The target is a carrier domain-containing protein from the cyanobacterial order Nostocales. The site is a largely helical surface with adjoining loops, where aromatic and aliphatic side chains lie among many charged ones.

Target sequence: MSKIAFFTTYIQDEISKAIGINASELDVEMSLNYLGLDSLIAVKLRNKFRKDLELDIPAVKFLEDTNVANLAILVNDLSENADSKIKNDDEWLEGEL

The binder is an antibody Fv, which starts as: VH: QVQLQESGPGLVKPSETLSLTCTVSGFSISGEFWHWVRQAPGKGLEWLGVIETSGIIYYNTPFTSRLTISVDTSKNQFSLKLSSVTAADTAVYYCARGPLIRPEHWGQGTLVTVSS VL: EIVLTQSPDFQSVTPKEKVTITCRASQSVSSNLHWYQQKPDQSPKLLIKHASTLESGIPSRFSGSGSGTDFTLTINSLEAEDAATYYCQQGYSMPLTFGQGTKLEIK

In silico complex, binder last:
Amino acid sequence: MSKIAFFTTYIQDEISKAIGINASELDVEMSLNYLGLDSLIAVKLRNKFRKDLELDIPAVKFLEDTNVANLAILVNDLSENADSKIKNDDEWLEGEL
Amino acid sequence: QVQLQESGPGLVKPSETLSLTCTVSGFSISGEFWHWVRQAPGKGLEWLGVIETSGIIYYNTPFTSRLTISVDTSKNQFSLKLSSVTAADTAVYYCARGPLIRPEHWGQGTLVTVSS
Amino acid sequence: EIVLTQSPDFQSVTPKEKVTITCRASQSVSSNLHWYQQKPDQSPKLLIKHASTLESGIPSRFSGSGSGTDFTLTINSLEAEDAATYYCQQGYSMPLTFGQGTKLEIK
């Protein structure tokens, strides 16, 4: 599985879970603007990426005019350049929107 | 403190299904990733797959046709089934908790021998 | 699939020596490389995450370095209880893969 294919599936699953739909209902090329993501969901998604992947993605990236496929490309780029030294005891600032 | 305990039959006949359960105590399995890793006697570690309780699953490629990982949140357990086993599947099987990218806290492991 | 190749496969070591174990990835894994210790008849134990971050409770004689394809685990003053097999593991790309292991024994 390519890294972009992996991130596409992961992002599709996580967004679907966050908004309460099946992953099969979320077309990866569909604009996320149709789904009504709000800042609370965006922060939850950012926190999930930090926990699961130990990647630091600005929450605002989920609120821009984008789709799952483009987010996967962004996340892949971040993973290639990540300095992922994340402390277990320290949280990132909440609400970095 | 995380406590993970593998359980299941120690001996499985060739062509049958190997079935293991990991029982988690000390906290809920929800929202975490749960890995299976195996180690043939005298050999290295082989990652088998991972599950999250929401149903997200990734399998290692050689195992996609034979391996099923599942979760039972009501019992705080997750399970592994490996079908059509051969002697090559003889190993210590570990369950582990961690982020998707890394197993962190491991069970003690259970030896499964595939023999007639 | 990303292959991790460790060196050496086996090393007989004297207590108090500095020990270096290497892990080479078949392609860049950035810093997404982790180290485990497995003592005889025990489960693996996480030592170092993200190339250089020491896990809580691990003695400071252990350190890690590297990025991209070349990584090093160092034990600065070997103790007898460090006799074990050491594995690197990448989390950069699925499937997760381990190196073949490096076994350290005490002379």

All structures and binding outcomes here come from a model, and none from measurement. Numbering is sequential along each chain. Binder residues are marked VH or VL, and unmarked residues are the target's. Each trial mutates the best design so far, called the parent.

What happens when VH F33Y, VH Y58H and VH I101V alter all three VH CDR loops at once? The variant is predicted to bind far worse. In the parent, VH Phe33 rests against Asp52, VH Tyr58 against Phe6, and VH Ile101 against Leu53 and Glu54. The model cannot place the variant reliably, so the cause is unclear, and the starting design stays.

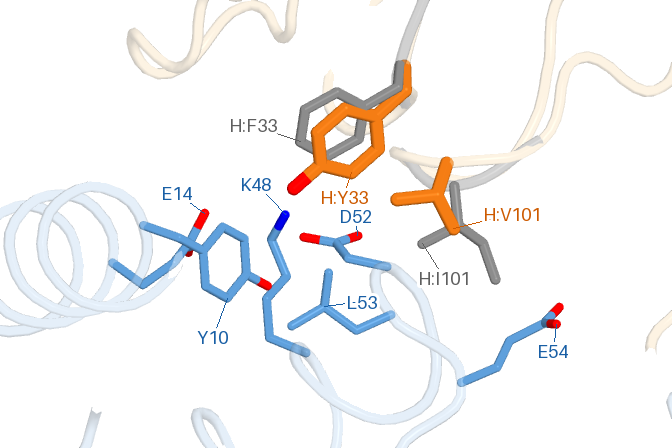
VH F33Y and VH I101V laid onto the parent's pose near Asp52, Leu53 and Glu54, with old side chains gray, new ones orange and target residues blue. These views use one predicted model apiece and draw its polar contacts as dashes; some don't hold up in repeat predictions, and the text doesn't count them.

What about VH F33S, VH S54E and VH Y58F? This set ranks far better and becomes the parent. In CDR-H2, VH Phe58 keeps the contact with Phe6 and adds Met1, hydrophobic neighbors that may suit a ring without a hydroxyl. VH Ser33 and VH Glu54 only graze Asp52 and Lys17, where their predecessors packed. No single mutation can be given the credit.

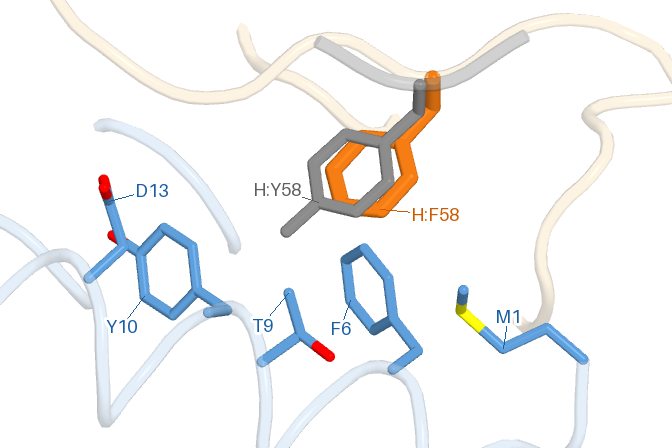
VH Y58F near Met1, Phe6 and Thr9.

How does VL N32W, in CDR-L1, fare? It is predicted to be helpful and is carried forward. VL Asn32 has no lasting contact, whereas the tryptophan lies against Glu54, Leu55, Ser79 and Lys85 and hydrogen bonds to the Ser79 backbone. The indole probably fills unused space, offering both a broad face and a hydrogen bond donor.

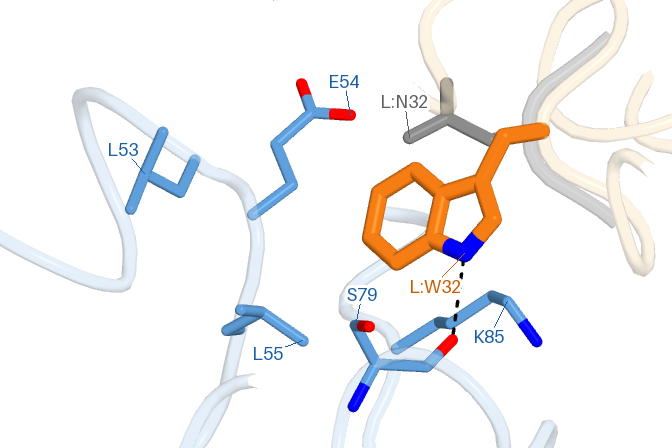
VL N32W among Glu54, Leu55, Ser79 and Lys85.

What does VL Y92R do in CDR-L3? It ranks worse and is dropped. VL Tyr92 packs against Lys3 and Glu80 and hydrogen bonds to both. Arginine forms a salt bridge with Glu80 and hydrogen bonds to Asn76 and Ser79, but puts a positive charge beside Lys3. That repulsion may outweigh the new bonds.

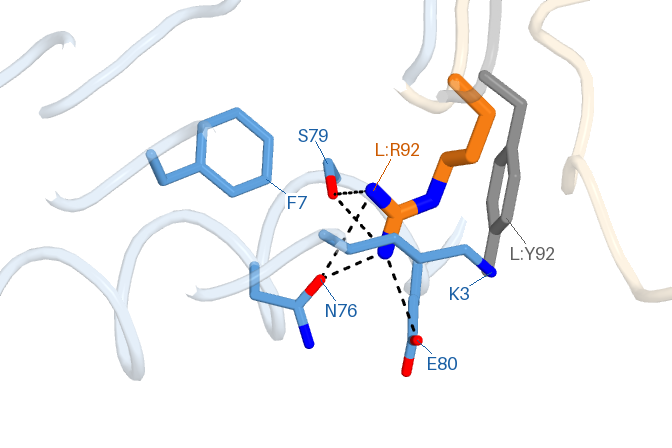
VL Y92R with Lys3, Asn76, Ser79 and Glu80.

And VH L100F, in CDR-H3? The variant is less likely to bind, by the model, so leucine stays. Both side chains sit against Tyr10, Asp52 and Leu53, and the backbone hydrogen bond with Asp52 survives. The contacts do not explain the decline.

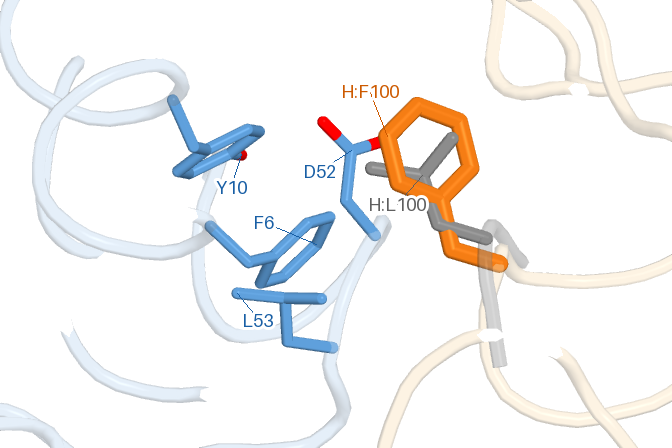
VH L100F beside Tyr10, Asp52 and Leu53.

What follows from pairing VH E52K with VH I56V in CDR-H2? The pair is predicted to bind better, and both mutations are kept. VH Glu52 forms salt bridges with Lys17 and Lys48 but sits close to the acidic Asp13, Glu14 and Asp52. Lysine reverses the arrangement, bridging to Glu14 and Asp52 while lying near the two target lysines. This mixed patch may on balance prefer a positive partner. However, VH Val56 also adds Asp13 to that position's contacts with Thr9 and Tyr10, so either mutation could contribute.

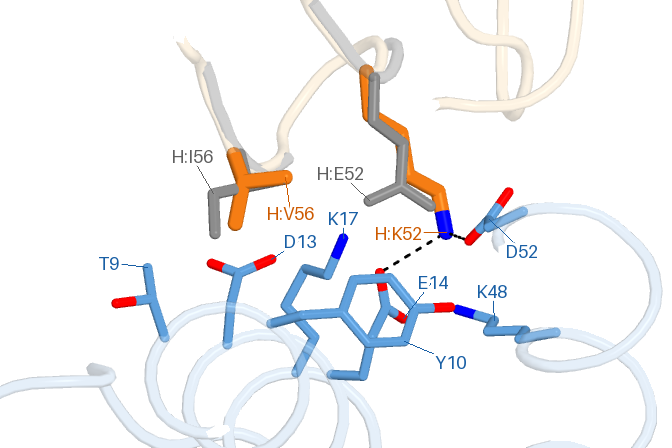
VH E52K and VH I56V with Asp13, Glu14, Lys17, Lys48 and Asp52.

How do VH L100K and VL H50G do together? They rank far worse and are discarded. The model finds no dependable pose, but the parent suggests two costs: a charge enters the hydrophobic contact with Tyr10 and Leu53, and CDR-L2 loses the histidine that hydrogen bonds to Glu54.

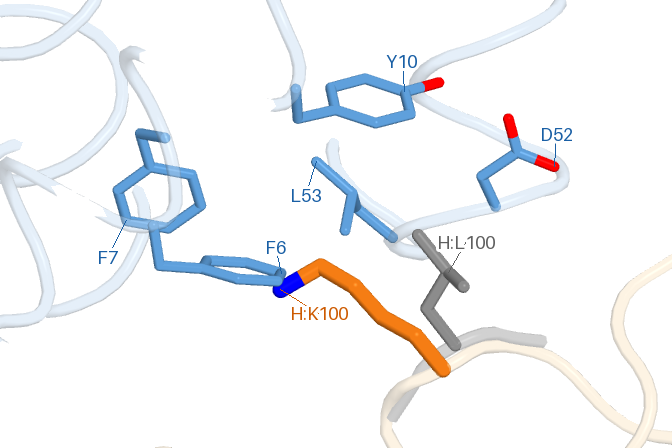
VH L100K laid onto the parent's pose near Tyr10, Asp52 and Leu53.

What of VH G31A, VH E54R and VL S30R? The combination is predicted to be harmful, and the parent stands. VH Ala31 gains a backbone hydrogen bond to Lys51, VH Arg54 retains one to Lys17, and VL Arg30 turns a glancing contact with Glu80 into a salt bridge. These apparent gains leave the outcome unexplained.

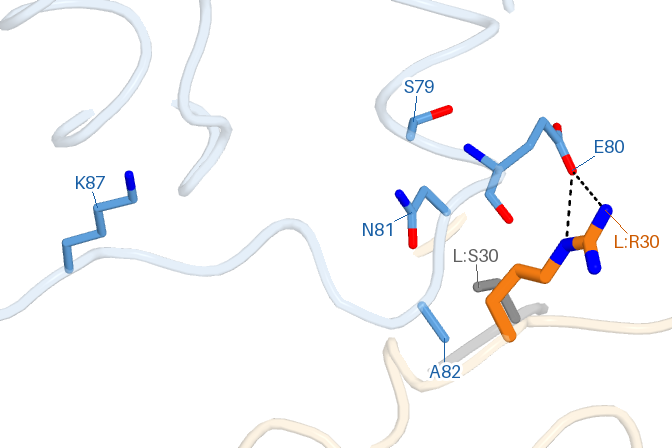
VL S30R near Ser79, Glu80 and Ala82.

Does VL Y92N change anything? It ranks about the same and is not adopted. Asparagine still packs against and hydrogen bonds to Lys3 but lets go of Glu80, while VL Ser30 and VL Trp32 pick up Lys85. The tyrosine ring therefore seems replaceable.

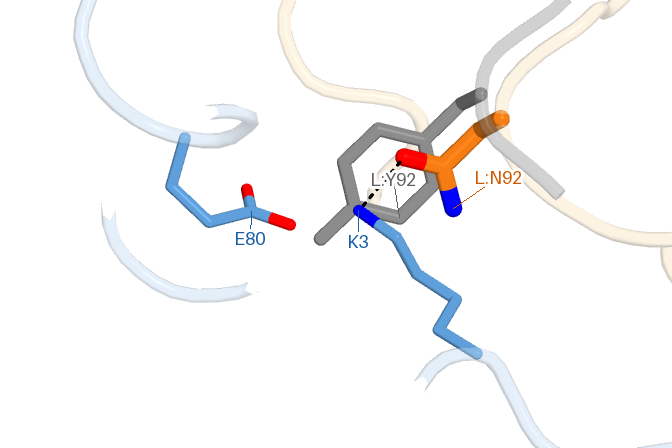
VL Y92N with Lys3 and Glu80.

What comes of the larger side chains in VH G31E, VH F58W and VL S93Y? They are predicted to be harmless but bring no gain, so the parent remains. VH Trp58 keeps Met1 and Phe6 while trading Thr9 for Tyr10. VL Tyr93 meets Lys3 as the serine does, and VH Glu31 bonds to Lys51 through its backbone. These positions appear to have room to spare.

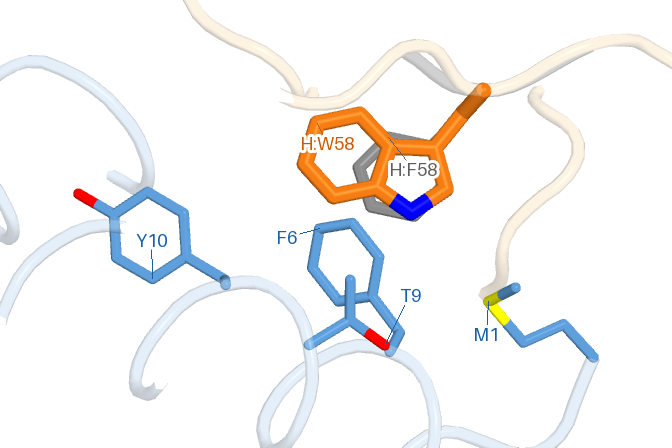
VH F58W beside Met1, Phe6, Thr9 and Tyr10.

How does the model judge VH L100N, VL H50N and VL Y92D? It finds the variant far less likely to bind, and the set is rejected. With no trustworthy pose, reasons are guesses: VH Asn100 may be too polar for Tyr10 and Leu53, VL Asn50 may miss Glu54, and VL Asp92 may repel Glu80.

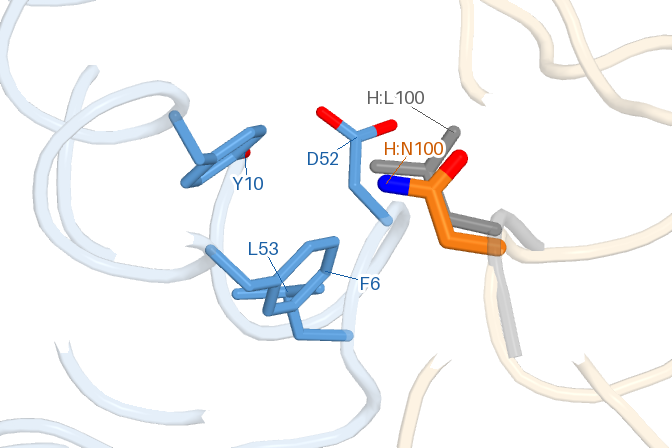
VH L100N laid onto the parent's pose near Phe6, Tyr10, Asp52 and Leu53.

What if the mutations are VL S30R, VL T53S and VL Y92Q? Predicted binding is far worse, and none is kept. VL Gln92 still touches Lys3 but loses the tyrosine's hydrogen bonds and its hold on Glu80, which VL Arg30 now leans against. VL Trp32 also loses its packing with Ser79, while VL position 53 has no stable contact in either form. Since VL Asn92 gives up Glu80 harmlessly, that loss alone is an unlikely explanation.

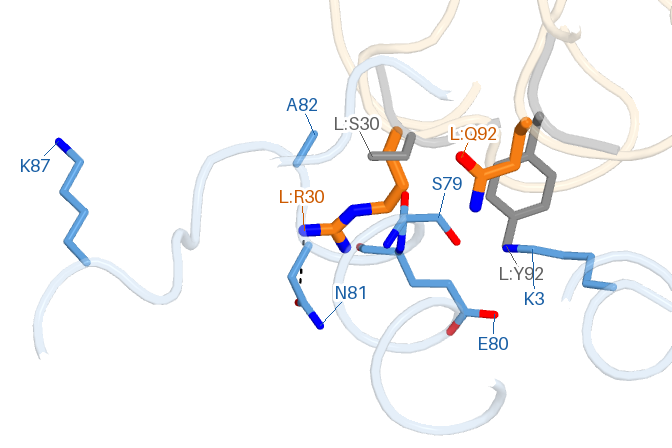
VL S30R and VL Y92Q with Lys3, Ser79 and Glu80.

Where do VH I101T and VL W32Y lead? They rank far worse and are set aside. Threonine only brushes Leu53, where isoleucine packs. Tyrosine likewise skims Glu54, Leu55 and Ser79 and lacks the tryptophan's hydrogen bond. Shrinking both side chains probably loosens the fit along this stretch of the target.

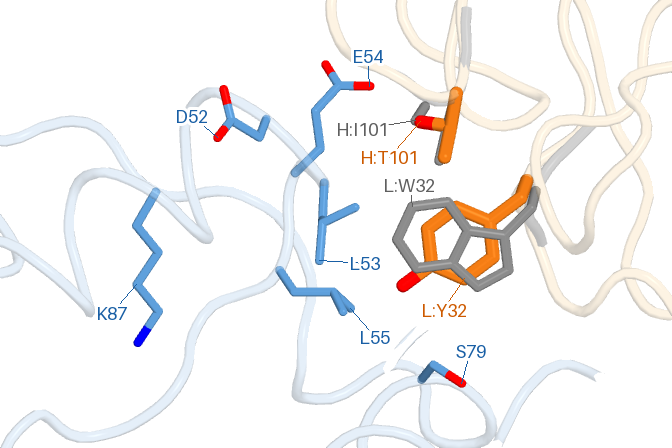
VL W32Y and VH I101T near Leu53, Glu54, Leu55 and Ser79.

What is the effect of VH G55R, in CDR-H2? Predicted binding is essentially unchanged, and glycine stays. VH Gly55 hardly meets Asp13 and Lys17, while arginine reaches Ala23. VH Thr53 gains a hydrogen bond to Asp13 as VH Glu54 loses its bond to Lys17, so gains and losses may cancel.

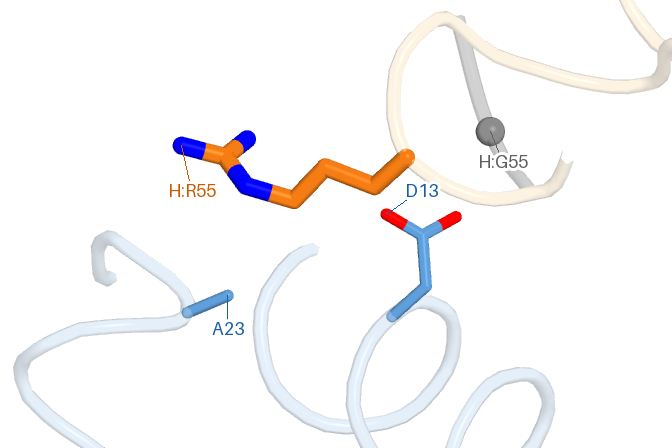
VH G55R with Asp13 and Ala23, the parent laid onto the variant's pose.

And VH G55P at the same position? It is predicted to be very harmful and is dropped. Proline makes no lasting contact, VH Val56 loses Thr9 and Tyr10, and VH Phe58 loses Thr9. Because the larger arginine is tolerated, the likely problem is proline's constraint on the loop backbone.

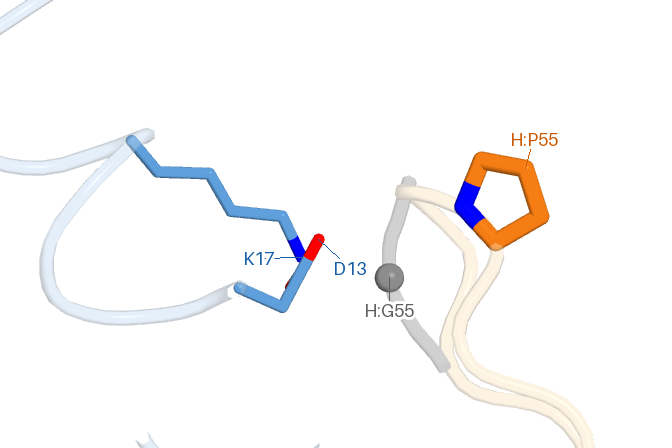
VH G55P near Asp13 and Lys17.

What happens when VH G55P comes with VL S30I and VL S31L? The variant ranks worse than the parent and is not kept. In CDR-L1, where the serines make little contact, VL Ile30 packs against Glu80 and Ala82, and VL Leu31 against Ala82 and Lys85. The proline now touches Asp13. The decline is smaller than with proline alone, so the added VL packing may partly compensate.

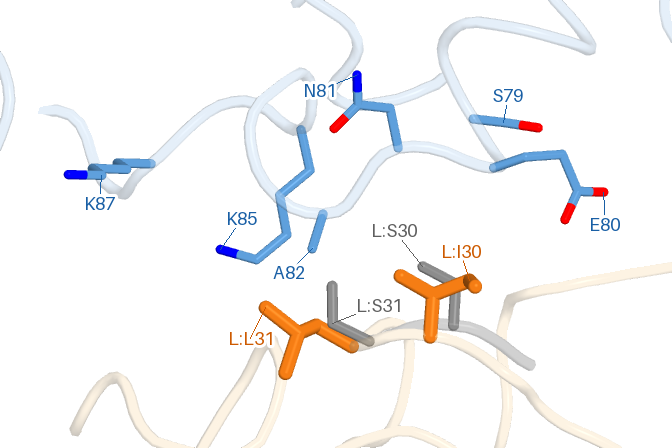
VL S30I and VL S31L beside Glu80, Ala82 and Lys85.

How do VH K52Y, VL W32Y and VL Y92G fare? By the model, the variant is far less likely to bind, and the parent is retained. The pose shifts, and VH Tyr52 rests on Lys48 without the lysine's salt bridges. VL Tyr32 exchanges the tryptophan's contacts for Lys85 and the Leu53 backbone, and VL Gly92 scarcely reaches Lys3. The costs of these changes cannot be separated.

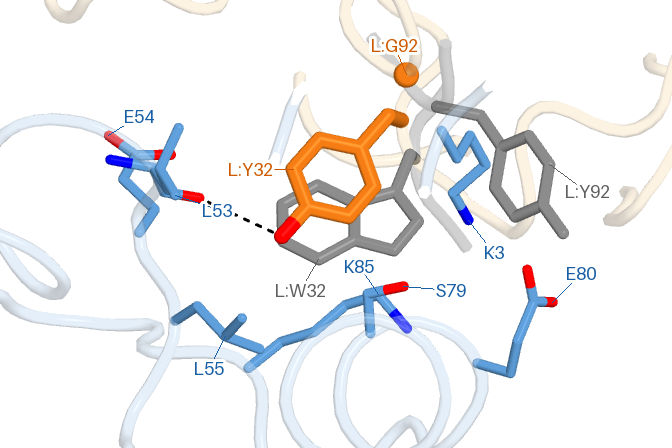
VL W32Y and VL Y92G with Lys3, Leu53, Glu80 and Lys85.

The best design overall comes from the sixth trial and is predicted to bind far better than the start. It carries VH F33S, VH E52K, VH S54E, VH I56V, VH Y58F and VL N32W.

Its sequence is: VH: QVQLQESGPGLVKPSETLSLTCTVSGFSISGESWHWVRQAPGKGLEWLGVIKTEGVIFYNTPFTSRLTISVDTSKNQFSLKLSSVTAADTAVYYCARGPLIRPEHWGQGTLVTVSS VL: EIVLTQSPDFQSVTPKEKVTITCRASQSVSSWLHWYQQKPDQSPKLLIKHASTLESGIPSRFSGSGSGTDFTLTINSLEAEDAATYYCQQGYSMPLTFGQGTKLEIK

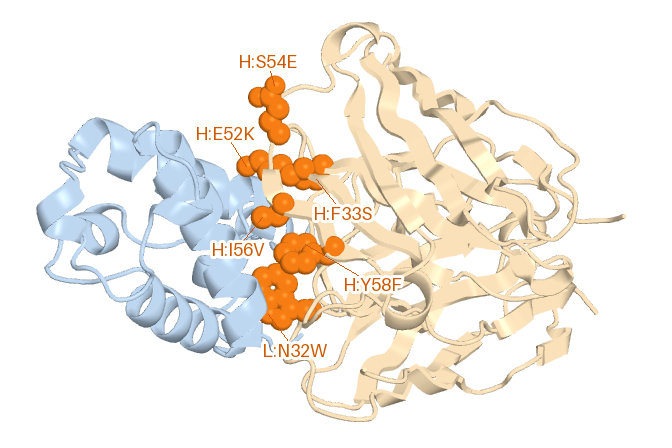
The whole final complex, with the target pale blue, the binder pale orange and side chains that differ from the start as orange spheres.

What, then, does this target want? The predictions favor aliphatic side chains in CDR-H3, with VH Leu100 against Tyr10, Asp52 and Leu53, and VH Ile101 against Leu53. They favor tryptophan at VL 32, spanning Glu54, Leu55 and Ser79, the one gain traced to a single mutation. In CDR-H2, the preferred combination has a hydrophobic aromatic at VH 58 by Met1 and Phe6, valine at VH 56, and lysine at VH 52 facing Glu14 and Asp52. Around these, VH Glu32 pairs with Lys51, VH Arg102 and VL His50 hold Glu54, and tyrosine or asparagine at VL 92 hydrogen bonds to Lys3.

The predictions disfavor proline at VH 55, phenylalanine at VH 100 and arginine at VL 92. Polar residues at VH 100 or VH 101 and tyrosine at VL 32 also look unfavorable, though they appear only alongside other mutations. On so charged a surface, an extra salt bridge does not by itself ensure better predicted binding.